# Editing a nanobody against beta-hydroxyacyl-ACP dehydratase

The target is beta-hydroxyacyl-ACP dehydratase from Myxococcota: MRDFELGEITREGDTATLPVKVPEDLKFFEGHFPGDPIVPGVAQVVALAEAGARLGWPDLGPVAGLRRVKFTRAIRPGDALTLRFERKGEKVGFRIAKGEHEASRGSLVFR

The starting nanobody, numbered sequentially along its chain: QVQLVETGGGLVQPGGSLRLSCTASGFTDDFSFEHWVRQAPGKGLEWLSSIHPFLDVPSYADSVKGRFTISRDNAKNTLYLQMNSLQPDDTAVYFCAREEYTFNTIRRGYWGQGTQVTVSS

Co-folded model of the target and the binder:
Amino acid sequence: MRDFELGEITREGDTATLPVKVPEDLKFFEGHFPGDPIVPGVAQVVALAEAGARLGWPDLGPVAGLRRVKFTRAIRPGDALTLRFERKGEKVGFRIAKGEHEASRGSLVFR
Amino acid sequence: QVQLVETGGGLVQPGGSLRLSCTASGFTDDFSFEHWVRQAPGKGLEWLSSIHPFLDVPSYADSVKGRFTISRDNAKNTLYLQMNSLQPDDTAVYFCAREEYTFNTIRRGYWGQGTQVTVSS
Repeated sequence: MRDFELGEITREGDTATLPVKVPEDLKFFEGHFPGDPIVPGVAQVVALAEAGARLGWPDLGPVAGLRRVKFTRAIRPGDALTLRFERKGEKVGFRIAKGEHEASRGSLVFR
Repeated sequence: QVQLVETGGGLVQPGGSLRLSCTASGFTDDFSFEHWVRQAPGKGLEWLSSIHPFLDVPSYADSVKGRFTISRDNAKNTLYLQMNSLQPDDTAVYFCAREEYTFNTIRRGYWGQGTQVTVSS
């Protein structure tokens, strides 16, 4: 089983963009769900949002919280994603998109 | 409103065991998927384990497989993580998380405030 395929992060000031591919055999699909694989929200937070924020800003401290996390569209095997980040001090906002359609968004708070 | 509270953290010697609990309150009658995640000092978040309340099919990260067991008591609406053979590298803040689904869409995600586990002599 595989992890997400992270592309190259592009940083411009307080923003960052990260292209991602969802492999067919993503480890997070095990048991979630038989016949209808969907990327769990925990994977989006841990393996995409937090991991991507640290690629953009390696100086971030420990995660202190999550704010306003929403999941509006399923992410599936083979999807091509664009992760967009905006850092404001100790907070990093994230948006995960499938093309022009938002799949999820939220904020990570660091200390 | 759903609230998650972790308990059971503390100081334990290497090789020891702890059981963490995560009690949910204010939940609805929704289909949910539950997880344990940890954050070691100076490290990012690490997914550990997941369980589906009706399928009872747990999954584990390789780093904890065979040592940690996720389980659930539906009557108490409580998620557990039994941690055995603890080592200093298991020192972390441990979080529980819950995802509520409608059809094949995540409706809402919840995270607790975390509980500290320290493995040291």

Every structure and outcome here is a computed prediction, not a laboratory measurement.

## Round 1: H35→L

Compared with the starting design, our first reference, the binder carrying H35→L shows a large loss of predicted affinity. H35, in CDR1, rests against target V42. With leucine, the binder cannot be placed reliably, so no new contacts explain the loss.

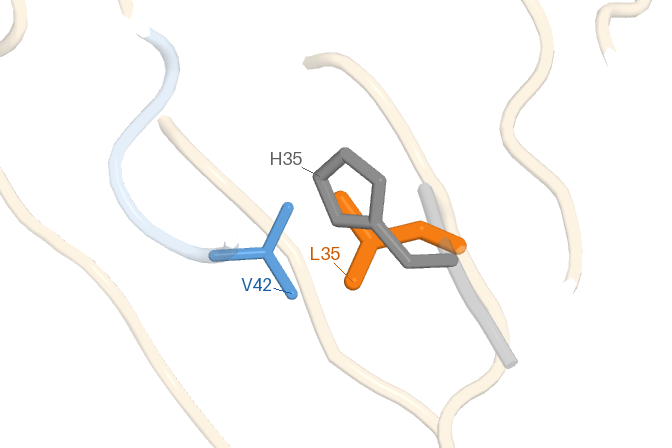
H35→L near target V42, with the old side chain gray, the new one orange and target residues blue. Throughout, dashed lines are the polar contacts of just the one model drawn; the text goes by what most predictions agree on, which may be fewer bonds.

## Round 2: F31→G

The binder with F31→G is predicted to be comparable to the reference. Neither residue touches the target consistently from this CDR1 position. A few contacts shift elsewhere, but the edit is not kept.

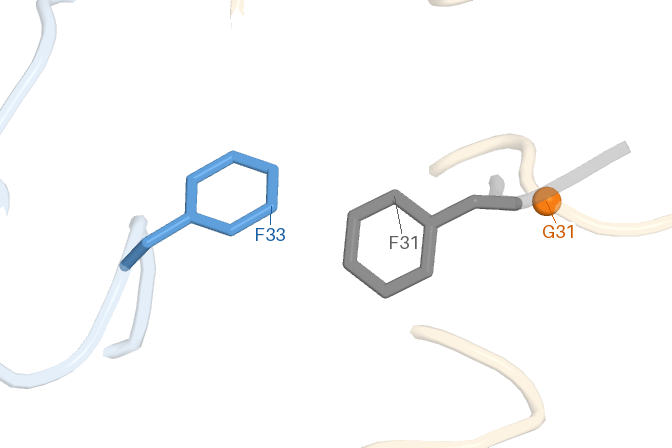
F31→G beside target F33.

## Round 3: E99→F/T105→I/G109→W

Following E99→F/T105→I/G109→W in CDR3, the binder is expected to bind much more weakly. Its T105 and G109 only graze the target, whereas E99 hydrogen-bonds to the backbone of target G41 and V42. Phenylalanine cannot make those bonds, but with three edits and no dependable pose, the cause stays open.

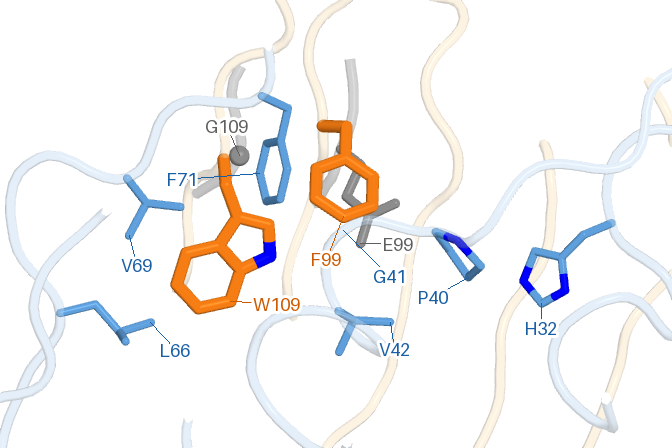
E99→F and G109→W with target G41, V42, V69 and F71.

## Round 4: N104→F

Once N104→F is in the sequence, predicted affinity is essentially unchanged. In CDR3, N104 touches target I38, while phenylalanine finds no steady partner. That contact appears dispensable, and the reference stands.

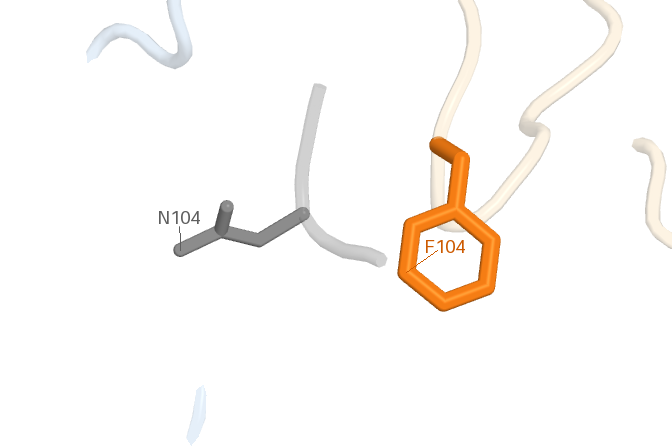
N104→F, with the old binder overlaid on the new pose and no target residue nearby.

## Round 5: T105→G

Relative to the reference, T105→G brings a gain in predicted affinity. Threonine brushes target F71 and T72, and glycine makes no lasting contact. Nearby, however, binder R107 gains a backbone-to-backbone hydrogen bond with target F71 and binder I106 meets target T72, while binder Y101 releases target H32 and F33. Glycine's flexibility may let CDR3 resettle. This becomes the reference.

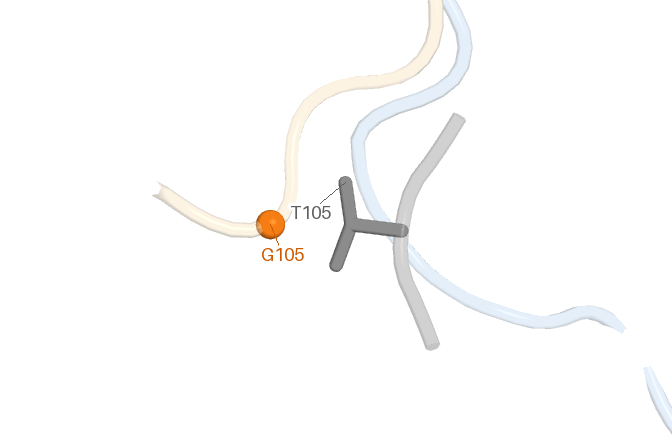
T105→G, with the old binder overlaid on the new pose and no target residue nearby.

## Round 6: F33→N

With F33→N, the binder roughly matches the reference in modelled strength. Its CDR1 phenylalanine lies against target H32 and F33, whereas asparagine only skims target F33. The ring seems optional here, though the edit is not retained.

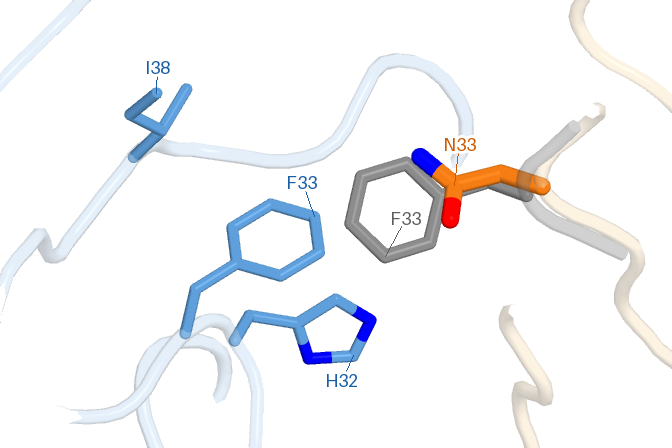
Binder F33→N with target H32, F33 and I38.

## Round 7: R107→S

After R107→S, predicted binding is much weaker. This CDR3 position keeps its backbone hydrogen bond to target F71 but stops packing against that residue. Serine is probably too short to replace arginine's long side chain in this setting.

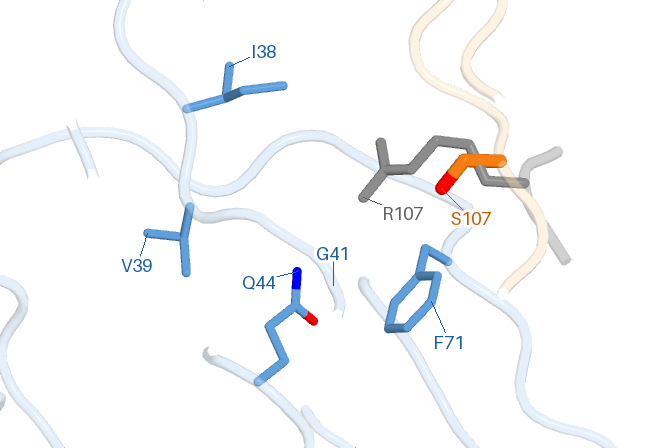
R107→S with target V39, Q44 and F71.

## Round 8: L55→Y/E99→H/R107→Y

Once L55→Y/E99→H/R107→Y is in place, computed affinity is far lower. The edits replace CDR2's L55, which touches target G31, along with E99 and R107, which engage target G41, V42 and F71 between them. No trustworthy pose emerges, and no single edit can be blamed.

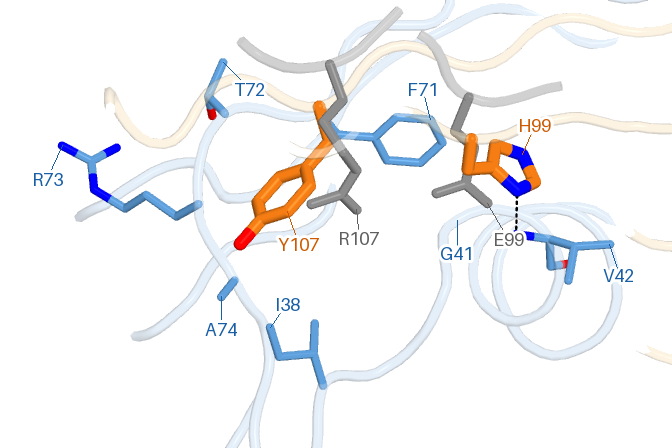
R107→Y and E99→H with target G41, V42, F71 and T72.

## Round 9: F33→I/R107→S

Against the reference, the binder carrying F33→I/R107→S loses predicted affinity. Isoleucine preserves the contacts with target H32 and F33, while serine again gives up packing against target F71. That is the likely cost, given round 7, and new framework contacts with target V42 and V63 do not make up for it.

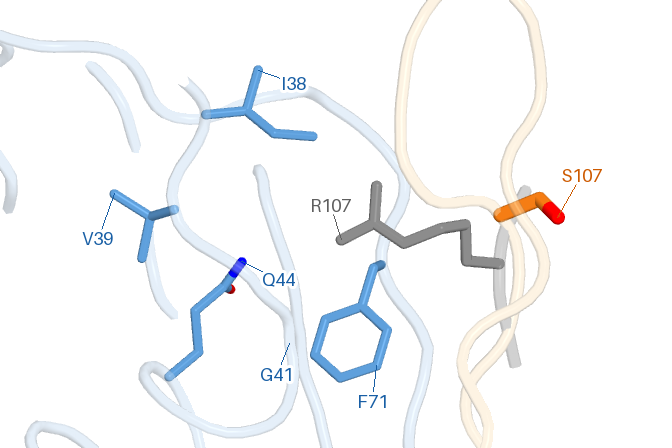
R107→S with target I38, G41 and F71.

## Round 10: R107→Y

The binder with R107→Y is predicted to be far weaker than the reference. Tyrosine retains both interactions with target F71 and adds hydrogen bonds to target Q44 and the backbone of target V39. These contacts do not explain the loss, a reminder that extra hydrogen bonds guarantee nothing.

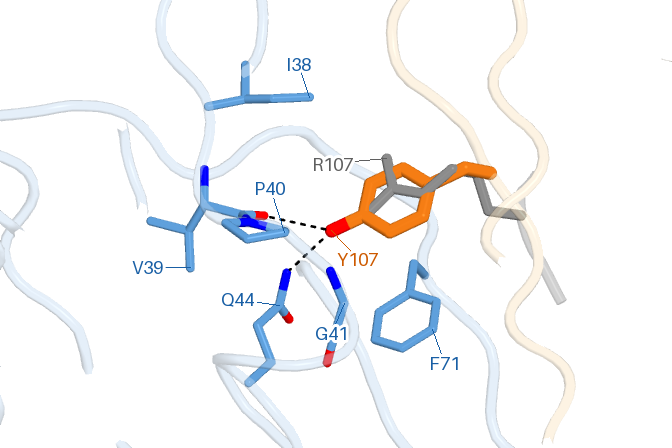
R107→Y with target V39, Q44 and F71.

## Round 11: G109→L

Following G109→L, the binder is modelled to bind more strongly. This CDR3 position keeps its backbone hydrogen bond to target V69 and now nestles against target V45, V69 and F71, although binder W111 loses touch with target V45. Leucine plausibly buries a greasy patch that glycine cannot cover. The edit joins the reference.

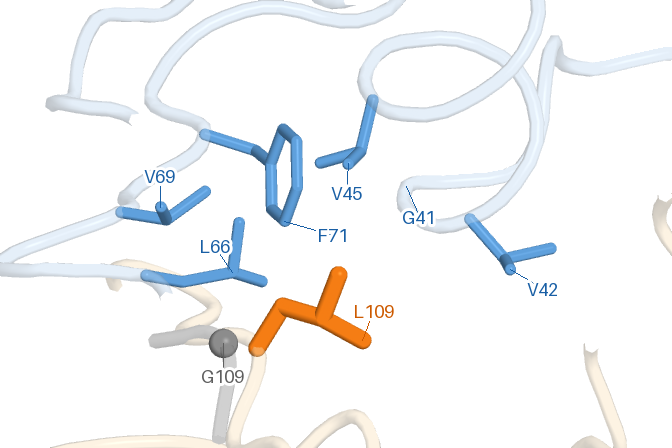
G109→L with target V45, V69 and F71.

## Round 12: H35→W/R108→Q

With H35→W/R108→Q installed, expected affinity stays about the same. Tryptophan reaches target V45 as well as V42, and glutamine in CDR3 settles against target K70. Framework contacts with target F28 and V46 disappear, as does a hydrogen bond to target G41, perhaps cancelling the gains. Neither edit is kept.

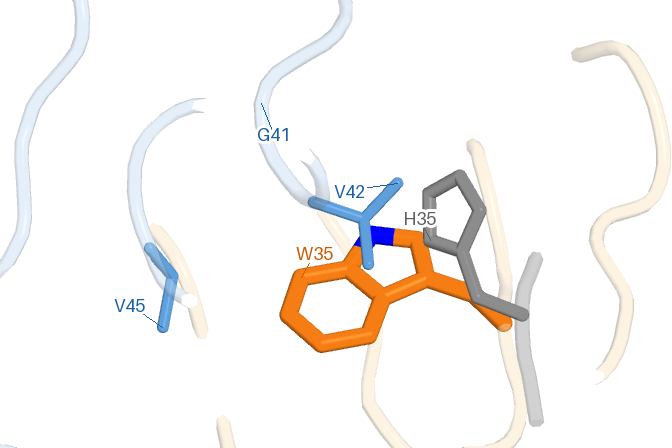
H35→W with target G41, V42 and V45.

## Round 13: F33→T/P58→T/T102→F

Compared with the reference, the binder carrying F33→T/P58→T/T102→F gains predicted affinity. Binder position 33 trades packing against target H32 and P40 for glancing contacts, while positions 58 (CDR2) and 102 (CDR3) have no steady partner before or after. The benefit may be indirect: binder H52 now meets target G31 and H32 and hydrogen-bonds to the backbone of target E30. All three edits carry forward, their individual contributions unknown.

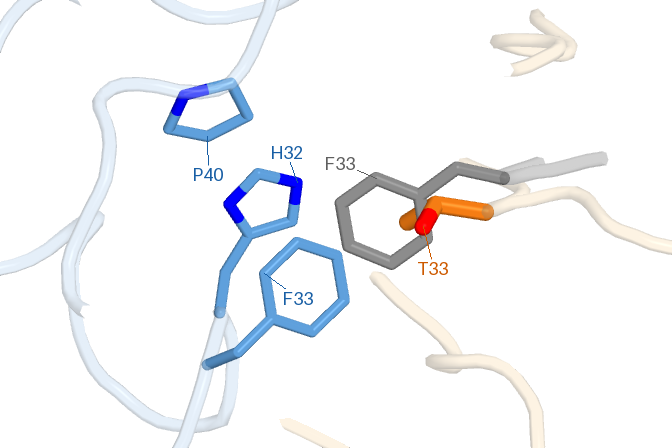
Binder F33→T with target H32, F33 and P40.

## Round 14: E99→F

E99→F makes a much weaker binder than the reference in the prediction. The ring touches target G41 and F71 but forfeits glutamate's hydrogen bond to the target G41 backbone. Binder H52 also loses its bond to target E30. The new packing apparently cannot repay these losses.

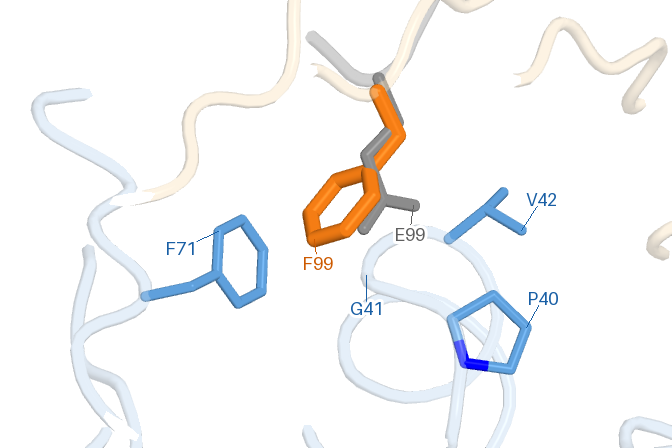
E99→F with target P40, G41, V42 and F71.

## Round 15: N104→G

After N104→G, the binder is expected to bind about as strongly as before. Neither residue holds a target contact, which fits the tolerance seen in round 4. The reference keeps asparagine.

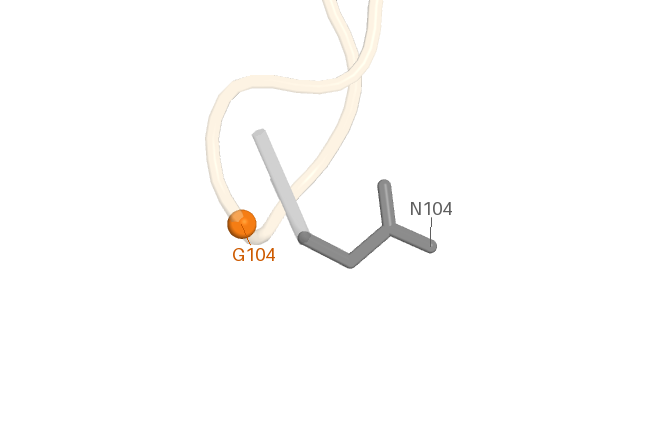
N104→G, with no target residue close enough to draw.

## Round 16: H35→Y/E99→Y

Once H35→Y/E99→Y is introduced, predicted affinity falls sharply. Binder Y35 still touches target V42, while binder Y99 exchanges a hydrogen bond for packing against target G41 and F71. The resemblance to round 14 points to position 99, though neither edit is tested alone.

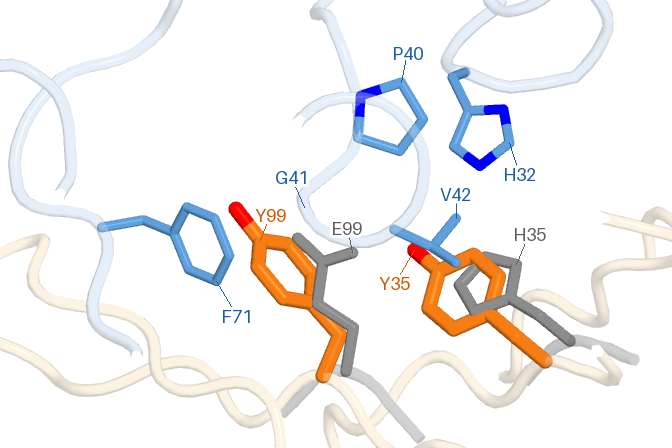
E99→Y and H35→Y with target G41, V42 and F71.

## Round 17: E99→F/R107→S

Relative to the reference, the binder carrying E99→F/R107→S shows higher predicted affinity. Binder F99 gives up glutamate's hydrogen bond but now lies against target H32, F33, I38, P40 and G41. Binder S107 keeps only the backbone bond to target F71, and binder T33 gains a hydrogen bond to target H32.

Each edit alone was strongly unfavorable, E99→F on this same reference and R107→S on an earlier one. Shrinking residue 107 may give the ring room to reach a better site. The pair enters the reference.

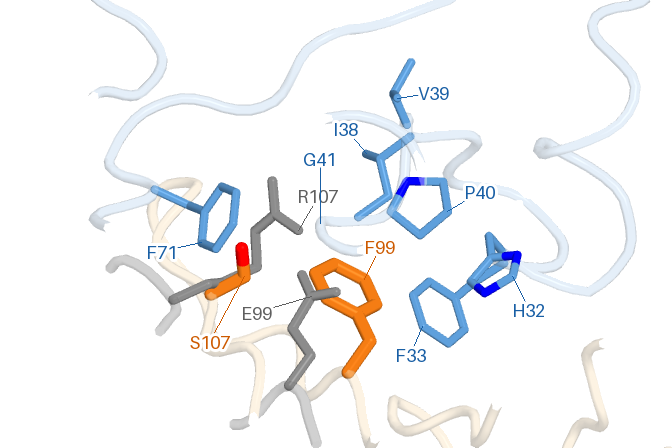
E99→F/R107→S with target H32, F33, I38, P40, G41 and F71.

## Round 18: F31→D/F99→L

The binder with F31→D/F99→L is computed to be far weaker than the reference. Binder F31 by now touches target F33, and aspartate loses that contact. Leucine leaves the patch occupied by binder F99 and meets only target F71. Either lost ring could matter, and both edits are dropped.

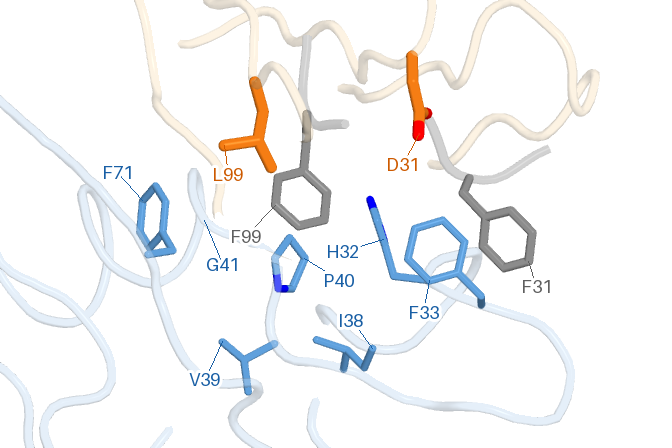
F99→L and F31→D with target H32, F33, I38, P40 and F71.

## What this target wants

The best design comes from round 17, carries F33→T/P58→T/E99→F/T102→F/T105→G/R107→S/G109→L, and is predicted to bind far better than the start, with a confidently modelled interface.

Its sequence: QVQLVETGGGLVQPGGSLRLSCTASGFTDDFSTEHWVRQAPGKGLEWLSSIHPFLDVTSYADSVKGRFTISRDNAKNTLYLQMNSLQPDDTAVYFCARFEYFFNGISRLYWGQGTQVTVSS

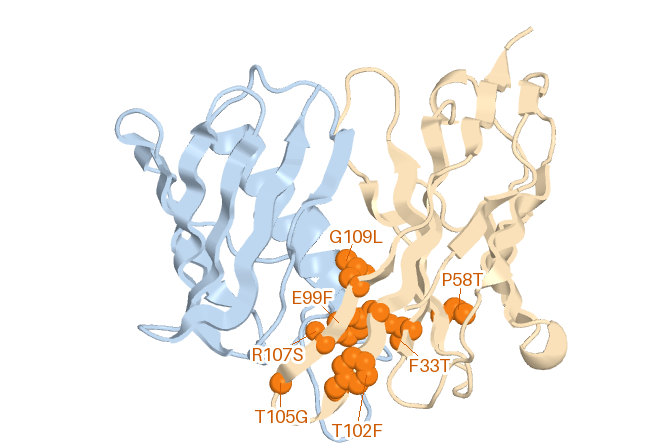
The final complex, with the target pale blue, the binder pale orange and side chains that differ from the start as orange spheres.

The predictions favor a largely hydrophobic interface pinned by backbone hydrogen bonds. In the binder's framework, V37, L45, W47 and W111 cover target F28, V45, V46, V63 and L66, while binder Q39 bonds to the backbone of target V63. None of these positions was varied.

In CDR3, they favor leucine at 109 against target V45 and F71, flexible glycine at 105, and phenylalanine at 99 against target H32, F33, I38 and P40. That ring should come paired with a small serine at 107, whose backbone bonds to target F71. Binder position 104 is forgiving, and position 33 accepts smaller polar residues.

The changes to avoid, by these predictions, are leucine at binder position 35, an aromatic residue at 99 while arginine occupies 107, and serine or tyrosine at 107 while glutamate occupies 99. Those last two positions are best designed together.